The target is the RapZ C-terminal domain-containing protein of Corynebacterium diphtheriae.

Target sequence: MIHLISCSAKTAKNLKEKYPHAAMVDVRHLHDPSPTCQDLFGDDLQVFDAMTNTYADKLMVFNAIGLVSQEAKTHGKVIVFCEGGWQRSVAIVEHAAMSLIGYRVKITHMEAIPQNPNLTPHDVLQMMRSELADMRRYDEPLTVEEFAYHVHNLEEALGETDV

Starting nanobody, numbered sequentially: ELQLVESGGGLVQAGGSLTVSCAASGFTFSNYTMGWSRQAPGKERELVAAIDSDGSIGKADTVKGRFTISRDNAKNTLYLQMNSLKPEDTAMYYCAKQNYIRGYRIWYWGQGTQVTVSG

Modelled complex:
Amino acid sequence: MIHLISCSAKTAKNLKEKYPHAAMVDVRHLHDPSPTCQDLFGDDLQVFDAMTNTYADKLMVFNAIGLVSQEAKTHGKVIVFCEGGWQRSVAIVEHAAMSLIGYRVKITHMEAIPQNPNLTPHDVLQMMRSELADMRRYDEPLTVEEFAYHVHNLEEALGETDV
Amino acid sequence: ELQLVESGGGLVQAGGSLTVSCAASGFTFSNYTMGWSRQAPGKERELVAAIDSDGSIGKADTVKGRFTISRDNAKNTLYLQMNSLKPEDTAMYYCAKQNYIRGYRIWYWGQGTQVTVSG
């Protein structure tokens, strides 16, 4: 099973210690879209368009996408990071995932945690079903932290807090 | 309210073609990556094709050259054209919407449409 993680440079240092066998891909050399896209998350098309503004930038972006896809097939876990972790690393992970359709791919955008807006019980149930399917199909168990996180979100969505 | 309603499934002979569609509502369709997954009896659900907001396409190797995903953003409709169908393509086909909950990618699924390839 493949796990693509986007994060900040600060978070990447911590993740490398936790996952020493993960591939690390630094994308801070890519064109920084923040002057024109500051309020946008890296899954927005405007972020990708800004990152690929020139032909030279486009080549560097596609080379980074290709590298992440190749490292994913070799290492299974790839940590892609830029300075802030909101735009460049997210865009690269999203686009690399498109070349990995047919593989079992899990995506985590670390800097979006815990910016969760209101979750419904249905949303939480779908998250847990997706994680359980990954555990069974790819023999990759949830961590205690991931499990506790999902349980907590379900309890909040159902209005249950003391059990 | 988010809704994904699949249609167009049915029985088809091996080597035949079929198009399934998904009517989407309750979100800004053009902003999201959409996909098709399938689940055969006794097998795990698998994503077979996806199309992002800029029209970039990914396909599983098992369907390359045979399946074509497309979207019509004006009609909020997702399509899967399936050609050269094989008995192993027999499955429930689900429209899928990519989203993120607390930084984790999830897929929202419709109820599915059954595709049965006899042959």
């Amino acid at each position: 099973m493949i796990h693509l993680i986007s994060c900040s440079a600060k978070t990447a240092k911590n993740l490398k210690e936790k996952y020493p066998h993960a591939a690390m891909v630094d994308v801070r050399h890519l064109h920084d879209p923040s002057p024109t896209c500051q309020d946008l998350f890296g899954d927005d098309l405007q972020v990708f368009d800004a990152m690929t503004n020139t032909y030279a930038d486009k080549l560097m972006v596609f080379n980074a996408i290709g590298l992440v896809s190749q490292e994913a097939k070799t290492h299974g876990k790839v940590i892609v990071f830029c300075e802030g972790g909101w735009q460049r690393s997210v865009a690269i992970v999203e686009h690399a995932a498109m070349s990995l359709i047919g593989y079992r791919v899990k995506i985590t955008h670390m800097e979006a945690i815990p910016q969760n807006p209101n979750l419904t019980p249905h949303d939480v149930l779908q998250m847990m079903r997706s994680e359980l399917a990954d555990m069974r199909r790819y023999d990759e168990p949830l961590t205690v932290e991931e499990f506790a996180y999902h349980v907590h979100n379900l309890e909040e969505a159902l209005g249950e807090t003391d059990v | 309210e988010l809704q994904l309603v699949e249609s167009g499934g049915g029985l088809v002979q091996a080597g035949g073609s079929l198009t399934v569609s998904c009517a989407a509502s309750g979100f800004t369709f053009s902003n999201y990556t959409m996909g098709w997954s399938r689940q055969a009896p006794g097998k795990e659900r698998e994503l077979v094709a996806a199309i992002d907001s800029d029209g970039s396409i990914g396909k599983a190797d098992t369907v390359k050259g045979r399946f074509t995903i497309s979207r019509d953003n004006a009609k909020n409709t997702l399509y899967l054209q399936m050609n050269s169908l094989k008995p192993e393509d027999t499955a429930m086909y689900y429209c899928a919407k990519q989203n993120y909950i607390r930084g984790y990618r999830i897929w929202y699924w419709g109820q599915g449409t059954q595709v049965t390839v006899s042959g």

Every structure and every effect on binding described here is computed, not measured.

## Mutant 1: Y108F

The binder's Y108, in CDR3, has no lasting contact with the target. Replacing it with phenylalanine is expected to reduce affinity sharply, and no reliable complex is modelled. Only a hydroxyl is lost, and the contacts do not explain its importance. The starting sequence remains the working design.

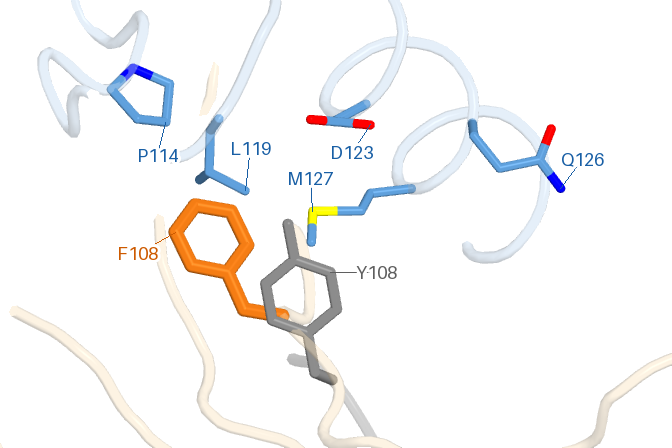
Y108F near target D123 and M127, with the old side chain gray, the new one orange and target residues blue. Throughout, dashed lines are the polar contacts of just the one model drawn; the text goes by what most predictions agree on, which may be fewer bonds.

## Mutant 2: T33I and G58Y

T33 in CDR1 grazes target M98, while G58 in CDR2 grazes target M98 and I101. With both replacements, predicted affinity decreases greatly and the binder's placement becomes uncertain. A tyrosine ring may not fit where glycine sat, though this pair cannot separate the two effects.

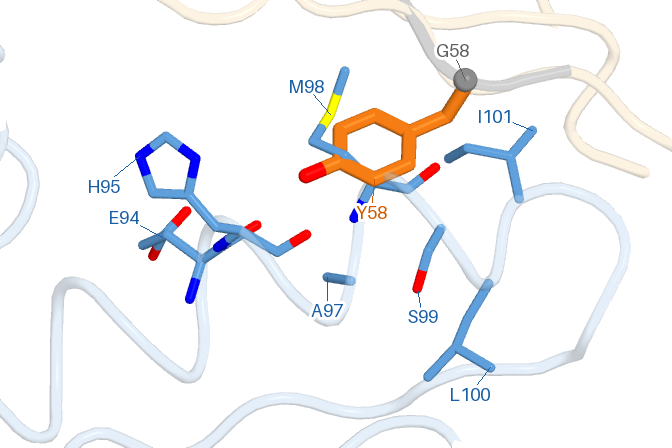
G58Y laid onto the earlier pose, near target M98 and I101.

## Mutant 3: Y104N

In CDR3, Y104 rests against target T108 and I113. Predicted affinity increases greatly with asparagine, and this mutant becomes the working design. N104 hydrogen-bonds to T108, on a target strand, and a shift in pose brings binder I101 against target Y149. A compact amide probably suits the threonine hydroxyl better than a bulky ring does.

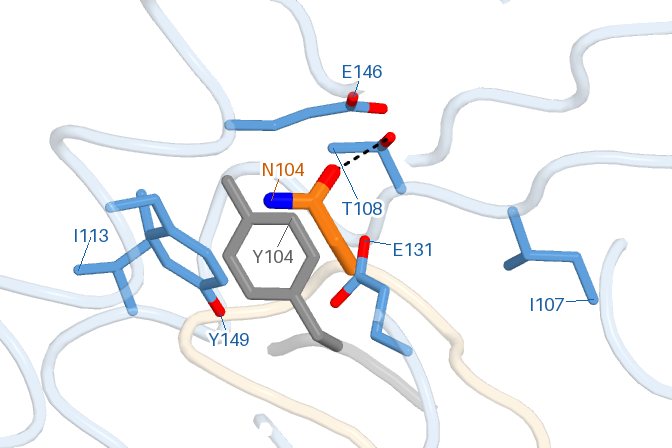
Y104N with target T108, I113 and Y149.

## Mutant 4: A50I and I51L

The binder's A50, in CDR2, lies against target M98 and I101, and its neighbor I51 just reaches M98. Together the replacements are expected to reduce affinity substantially. No dependable pose emerges. Alanine may already fill the available space, although the altered branching at position 51 could also matter.

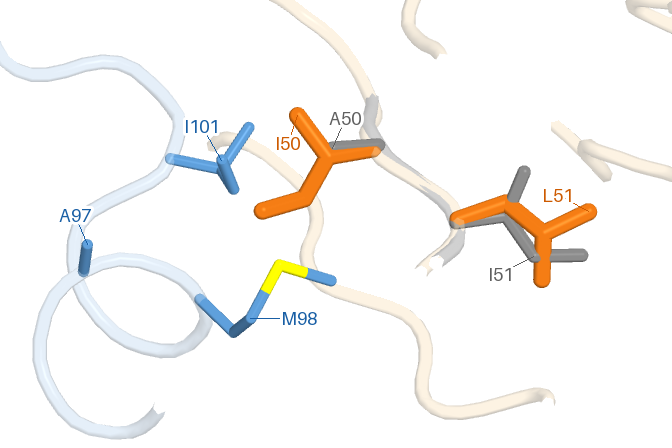
A50I and I51L laid onto the earlier pose, near target M98 and I101.

## Mutant 5: R105G

R105 in CDR3 hydrogen-bonds to the backbone of target V105, and both pairs backbones with and leans on target I107. Glycine brings a large decrease in predicted affinity, leaving the binding mode unresolved. Removing the side chain sacrifices its contacts and probably loosens the backbone that pairs with the target strand.

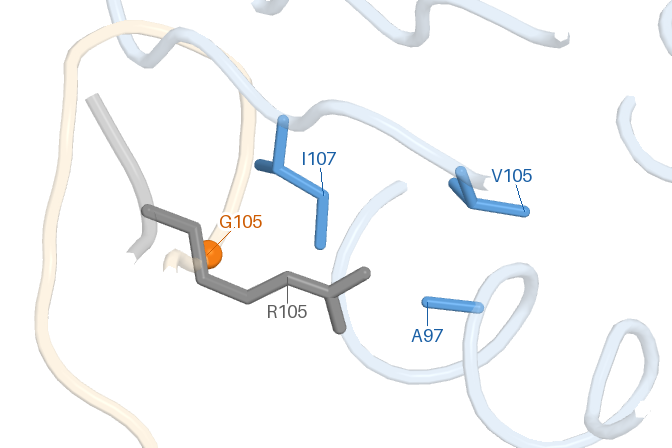
R105G laid onto the earlier pose, beside target V105 and I107.

## Mutant 6: T33V

This replacement puts valine at CDR1's T33, which only brushes target M98. Predicted affinity is essentially unchanged, and the working design keeps threonine. The pose shifts, but V33 touches M98 just as lightly, suggesting that the hydroxyl matters little when the shape is preserved.

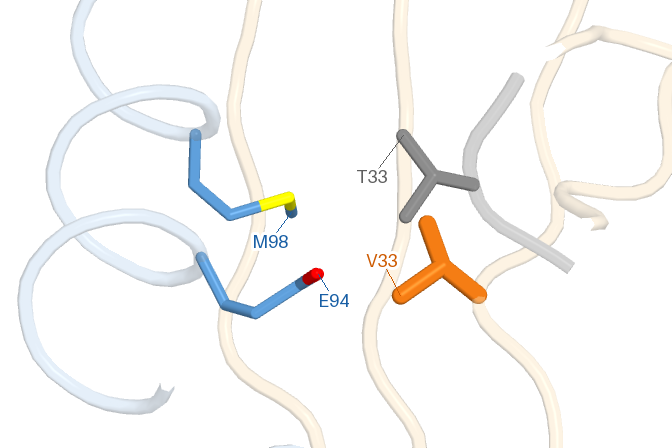
T33V near target E94 and M98.

## Mutant 7: R105S

Serine now replaces binder R105, the partner of target V105 and I107. The mutant is expected to reduce affinity severely, and it cannot be placed with confidence. Serine is less flexible than glycine, so the two results together point to a need for arginine's long side chain, beyond any backbone effect.

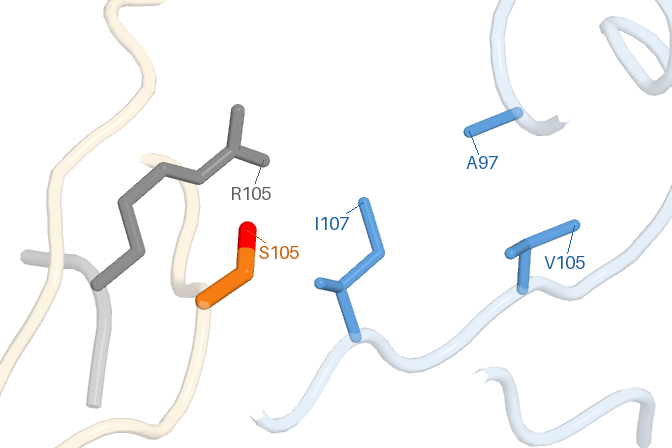
R105S beside target V105 and I107.

## Mutant 8: R102G

The CDR3 residue R102 lies against target I113, Y149 and N153. With glycine, predicted affinity increases, and the replacement joins Y104N in the working design.

Binder G102 only skims Y149 and N153. As the pose shifts, framework R45 gains a hydrogen bond to target S130, while binder Y100 and I101 lose their packing with target I107 and Y149, respectively. The contacts offer no clear explanation, but glycine may let the loop turn with less strain.

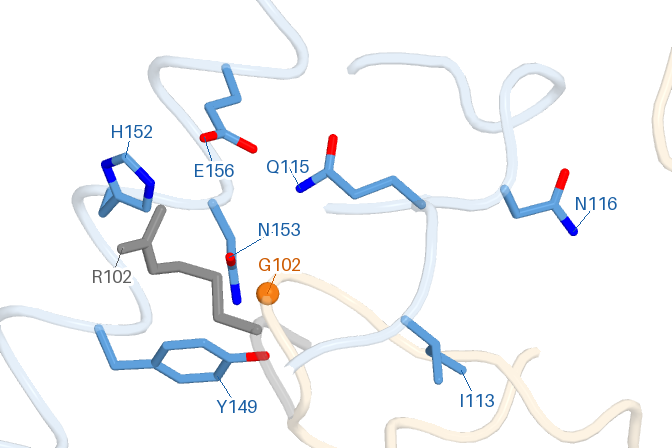
R102G with target I113, Y149 and N153.

## Mutant 9: Y100F and I106L

Both positions are in CDR3. Y100 hydrogen-bonds to target E94 and H109 and rests on the latter, while I106 contacts target M127. Predicted affinity decreases, so neither replacement is kept.

F100 still meets H109 but forms neither hydrogen bond. In a shifted pose, L106 moves to target Y138 and L142, and framework E44 gains a salt bridge to target R104, while binder R45 loses its bond to target S130. The missing tyrosine hydroxyl is a plausible cause, though it is not tested alone.

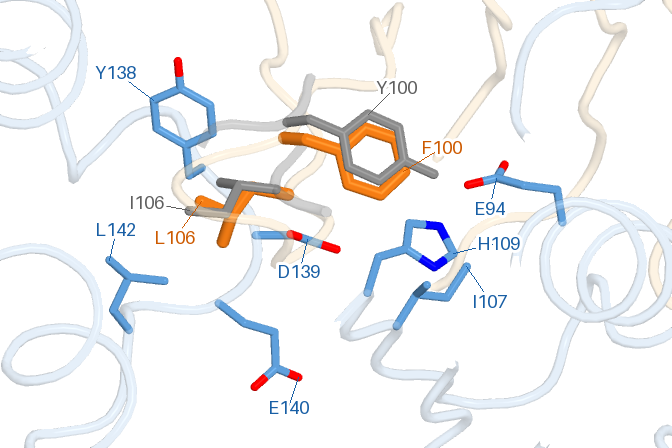
Y100F and I106L near target E94, H109, Y138 and L142, with the old binder laid onto the new pose.

## Mutant 10: K97T and I106E

Within CDR3, K97 lightly touches target N116 and I106 sits against target M127. These replacements are expected to reduce affinity greatly, and no trustworthy complex results. A charge beside methionine may be costly to bury, or losing the lysine may disturb the base of the loop.

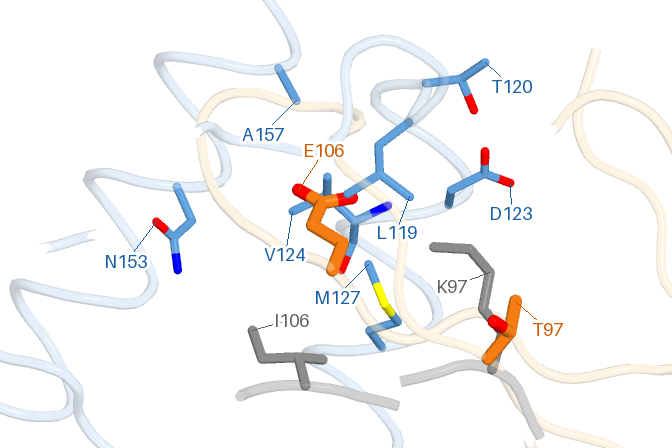
K97T and I106E laid onto the earlier pose, near target D123 and M127.

## Mutant 11: I101R and N104D

The binder's I101 now nestles against target L119, V124 and N153, while N104 bonds to target T108 and contacts Y149. Predicted affinity decreases steeply when both CDR3 residues become charged. The pose is uncertain. Arginine may suit the largely nonpolar patch poorly, and aspartate lacks asparagine's side-chain hydrogen-bond donor; either could be responsible.

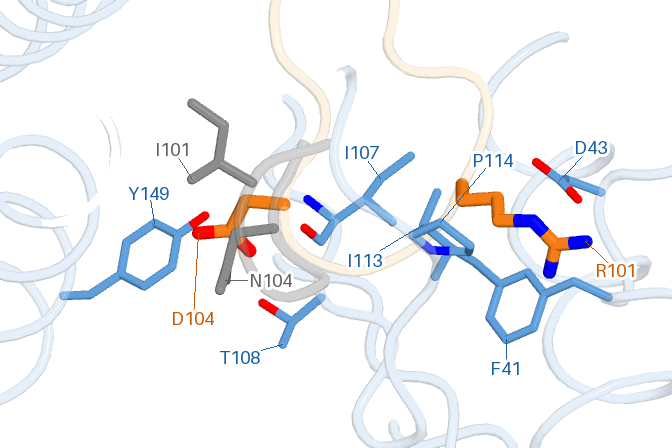
I101R and N104D laid onto the earlier pose, near target T108, I113 and Y149.

## Mutant 12: A50L and Y108H

A50 in CDR2 contacts target M98 and I101, and Y108 in CDR3 now lies against target D123 and M127. The pair is expected to reduce affinity by a wide margin, with no convincing pose. This echoes the earlier losses on enlarging A50 or altering Y108, so both may contribute.

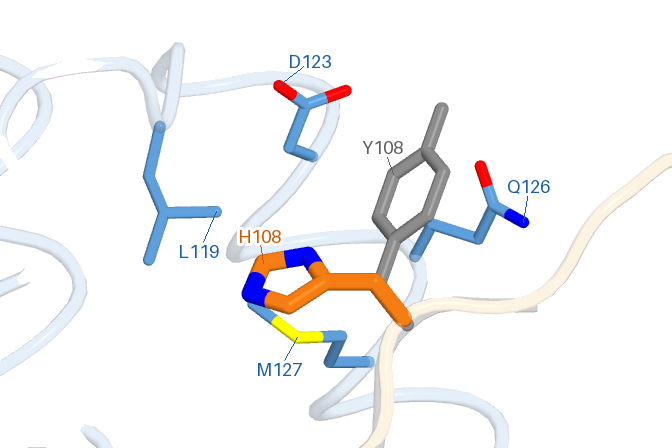
Y108H laid onto the earlier pose, near target D123 and M127.

## Mutant 13: D52L and S56F

In CDR2, D52 scarcely reaches target H95 and M98, and S56 just brushes M98. These replacements are expected to enhance affinity, and both enter the working design.

L52 and F56 each press against H95 and M98, and F56 also reaches target F62. The pose adjusts so that binder D54 hydrogen-bonds to H95 and framework A60 takes over from A50 against target I101. Binder R45 and Y108 lose their contacts with target S130 and M127, respectively. Larger nonpolar side chains probably cover this helical surface better than small polar ones, though the credit belongs to the pair.

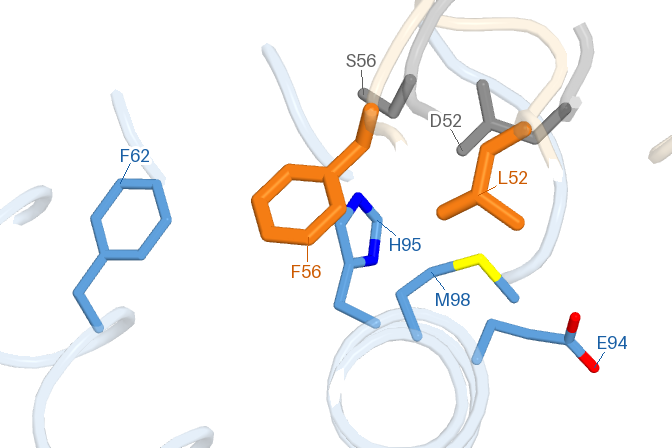
D52L and S56F with target F62, H95 and M98.

## Mutant 14: I57M

I57 in CDR2 makes only glancing contact with target M98. Methionine leaves predicted affinity about the same and is not adopted. Although the pose shifts and binder I101 and Y108 meet target M127, M57 stays at the margin, where it likely adds little.

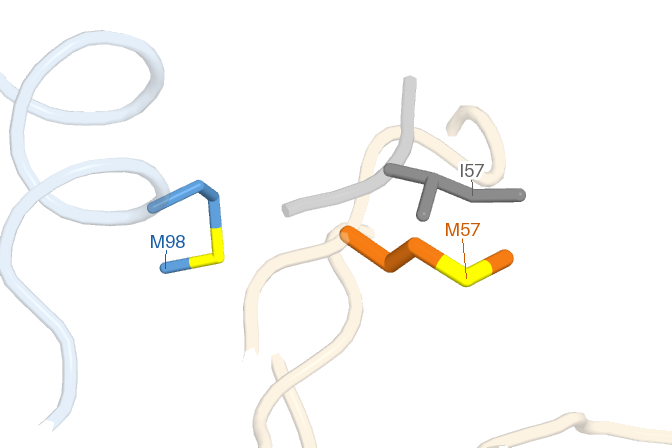
I57M beside target M98.

## Mutant 15: F56Y

The binder's F56 covers target F62, H95 and M98. No appreciable change in affinity is predicted with tyrosine, so phenylalanine stays. Y56 keeps the same partners in a shifted pose, which suggests that the ring does the work and the hydroxyl is merely tolerated.

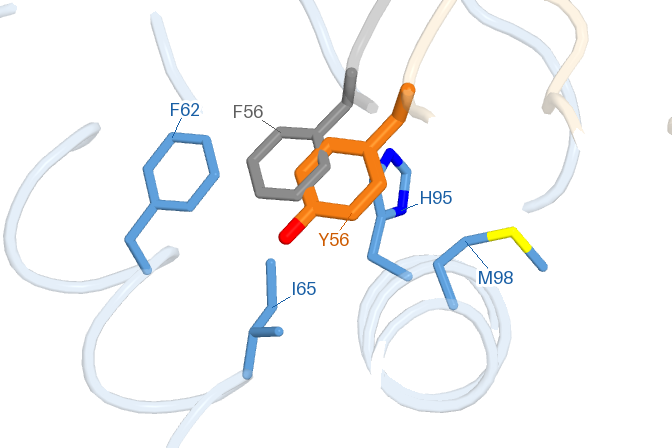
F56Y with target F62, H95 and M98.

## Mutant 16: G58L

G58 in CDR2, in faint contact with target M98 and I101, is now replaced alone. Predicted affinity decreases sharply, and the binder finds no reliable placement. As with tyrosine here, bulk may push the surfaces apart, or the backbone may need glycine's freedom.

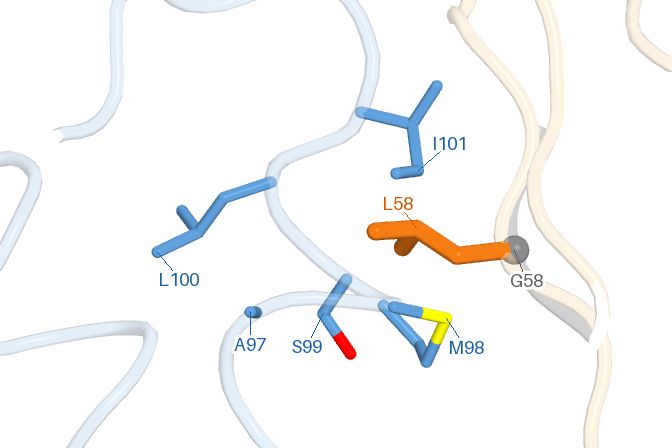
G58L laid onto the earlier pose, near target M98 and I101.

## Mutant 17: N99S

N99 in CDR3 has no consistent partner on the target. Predicted affinity holds roughly steady with serine, and the working design is unchanged. Binder G102 gains a backbone hydrogen bond to target H150, but S99 also lacks a steady contact, which probably explains the indifference.

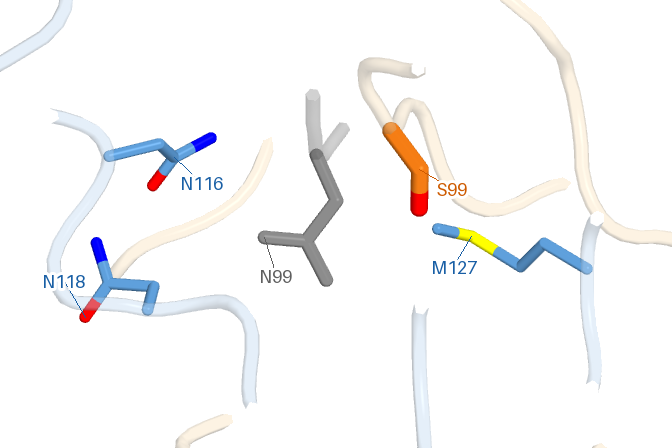
N99S near target N116, N118 and M127.

## What the predictions favor

The best design of the series carries D52L, S56F, R102G and Y104N. Its interface is modelled with confidence, and its predicted affinity is far higher than that of the start.

Final sequence: ELQLVESGGGLVQAGGSLTVSCAASGFTFSNYTMGWSRQAPGKERELVAAILSDGFIGKADTVKGRFTISRDNAKNTLYLQMNSLKPEDTAMYYCAKQNYIGGNRIWYWGQGTQVTVSG

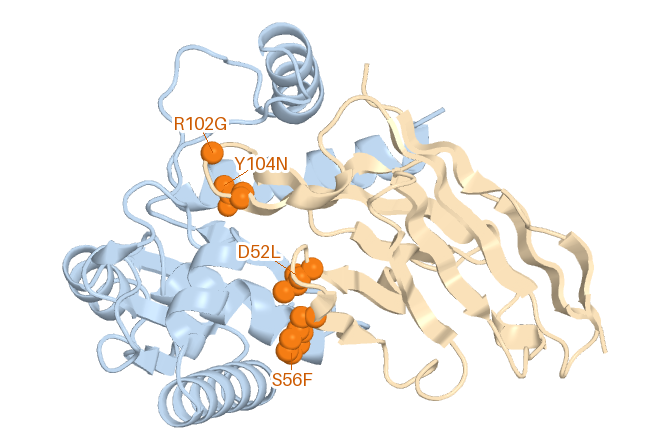
The whole final complex, with the target pale blue, the binder pale orange and side chains that differ from the start as orange spheres.

Along the target strand from V105 to H109, the predictions favor a CDR3 that pairs backbones through G103 and R105, keeps the arginine side chain, and offers target T108 a small neutral amide at position 104. Binder Q98 and Y100 supply hydrogen bonds to target E94, with Y100 also bonding to H109. Glycine is preferred to arginine at binder position 102.

Over the helical patch of target F62, H95 and M98, they favor leucine at binder position 52 together with an aromatic ring at 56, beside the polar D54 and the small A50 and G58. The framework extends this surface, with L47 and A60 against target I101 and E44 paired with target R104.

The predictions argue against bulk at binder position 58, a short side chain at 105 and loss of tyrosine at 108. Less certainly, because the evidence comes from paired replacements, they also disfavor enlarging A50, removing the hydroxyl of Y100, and placing charges at binder positions 101, 104 or 106.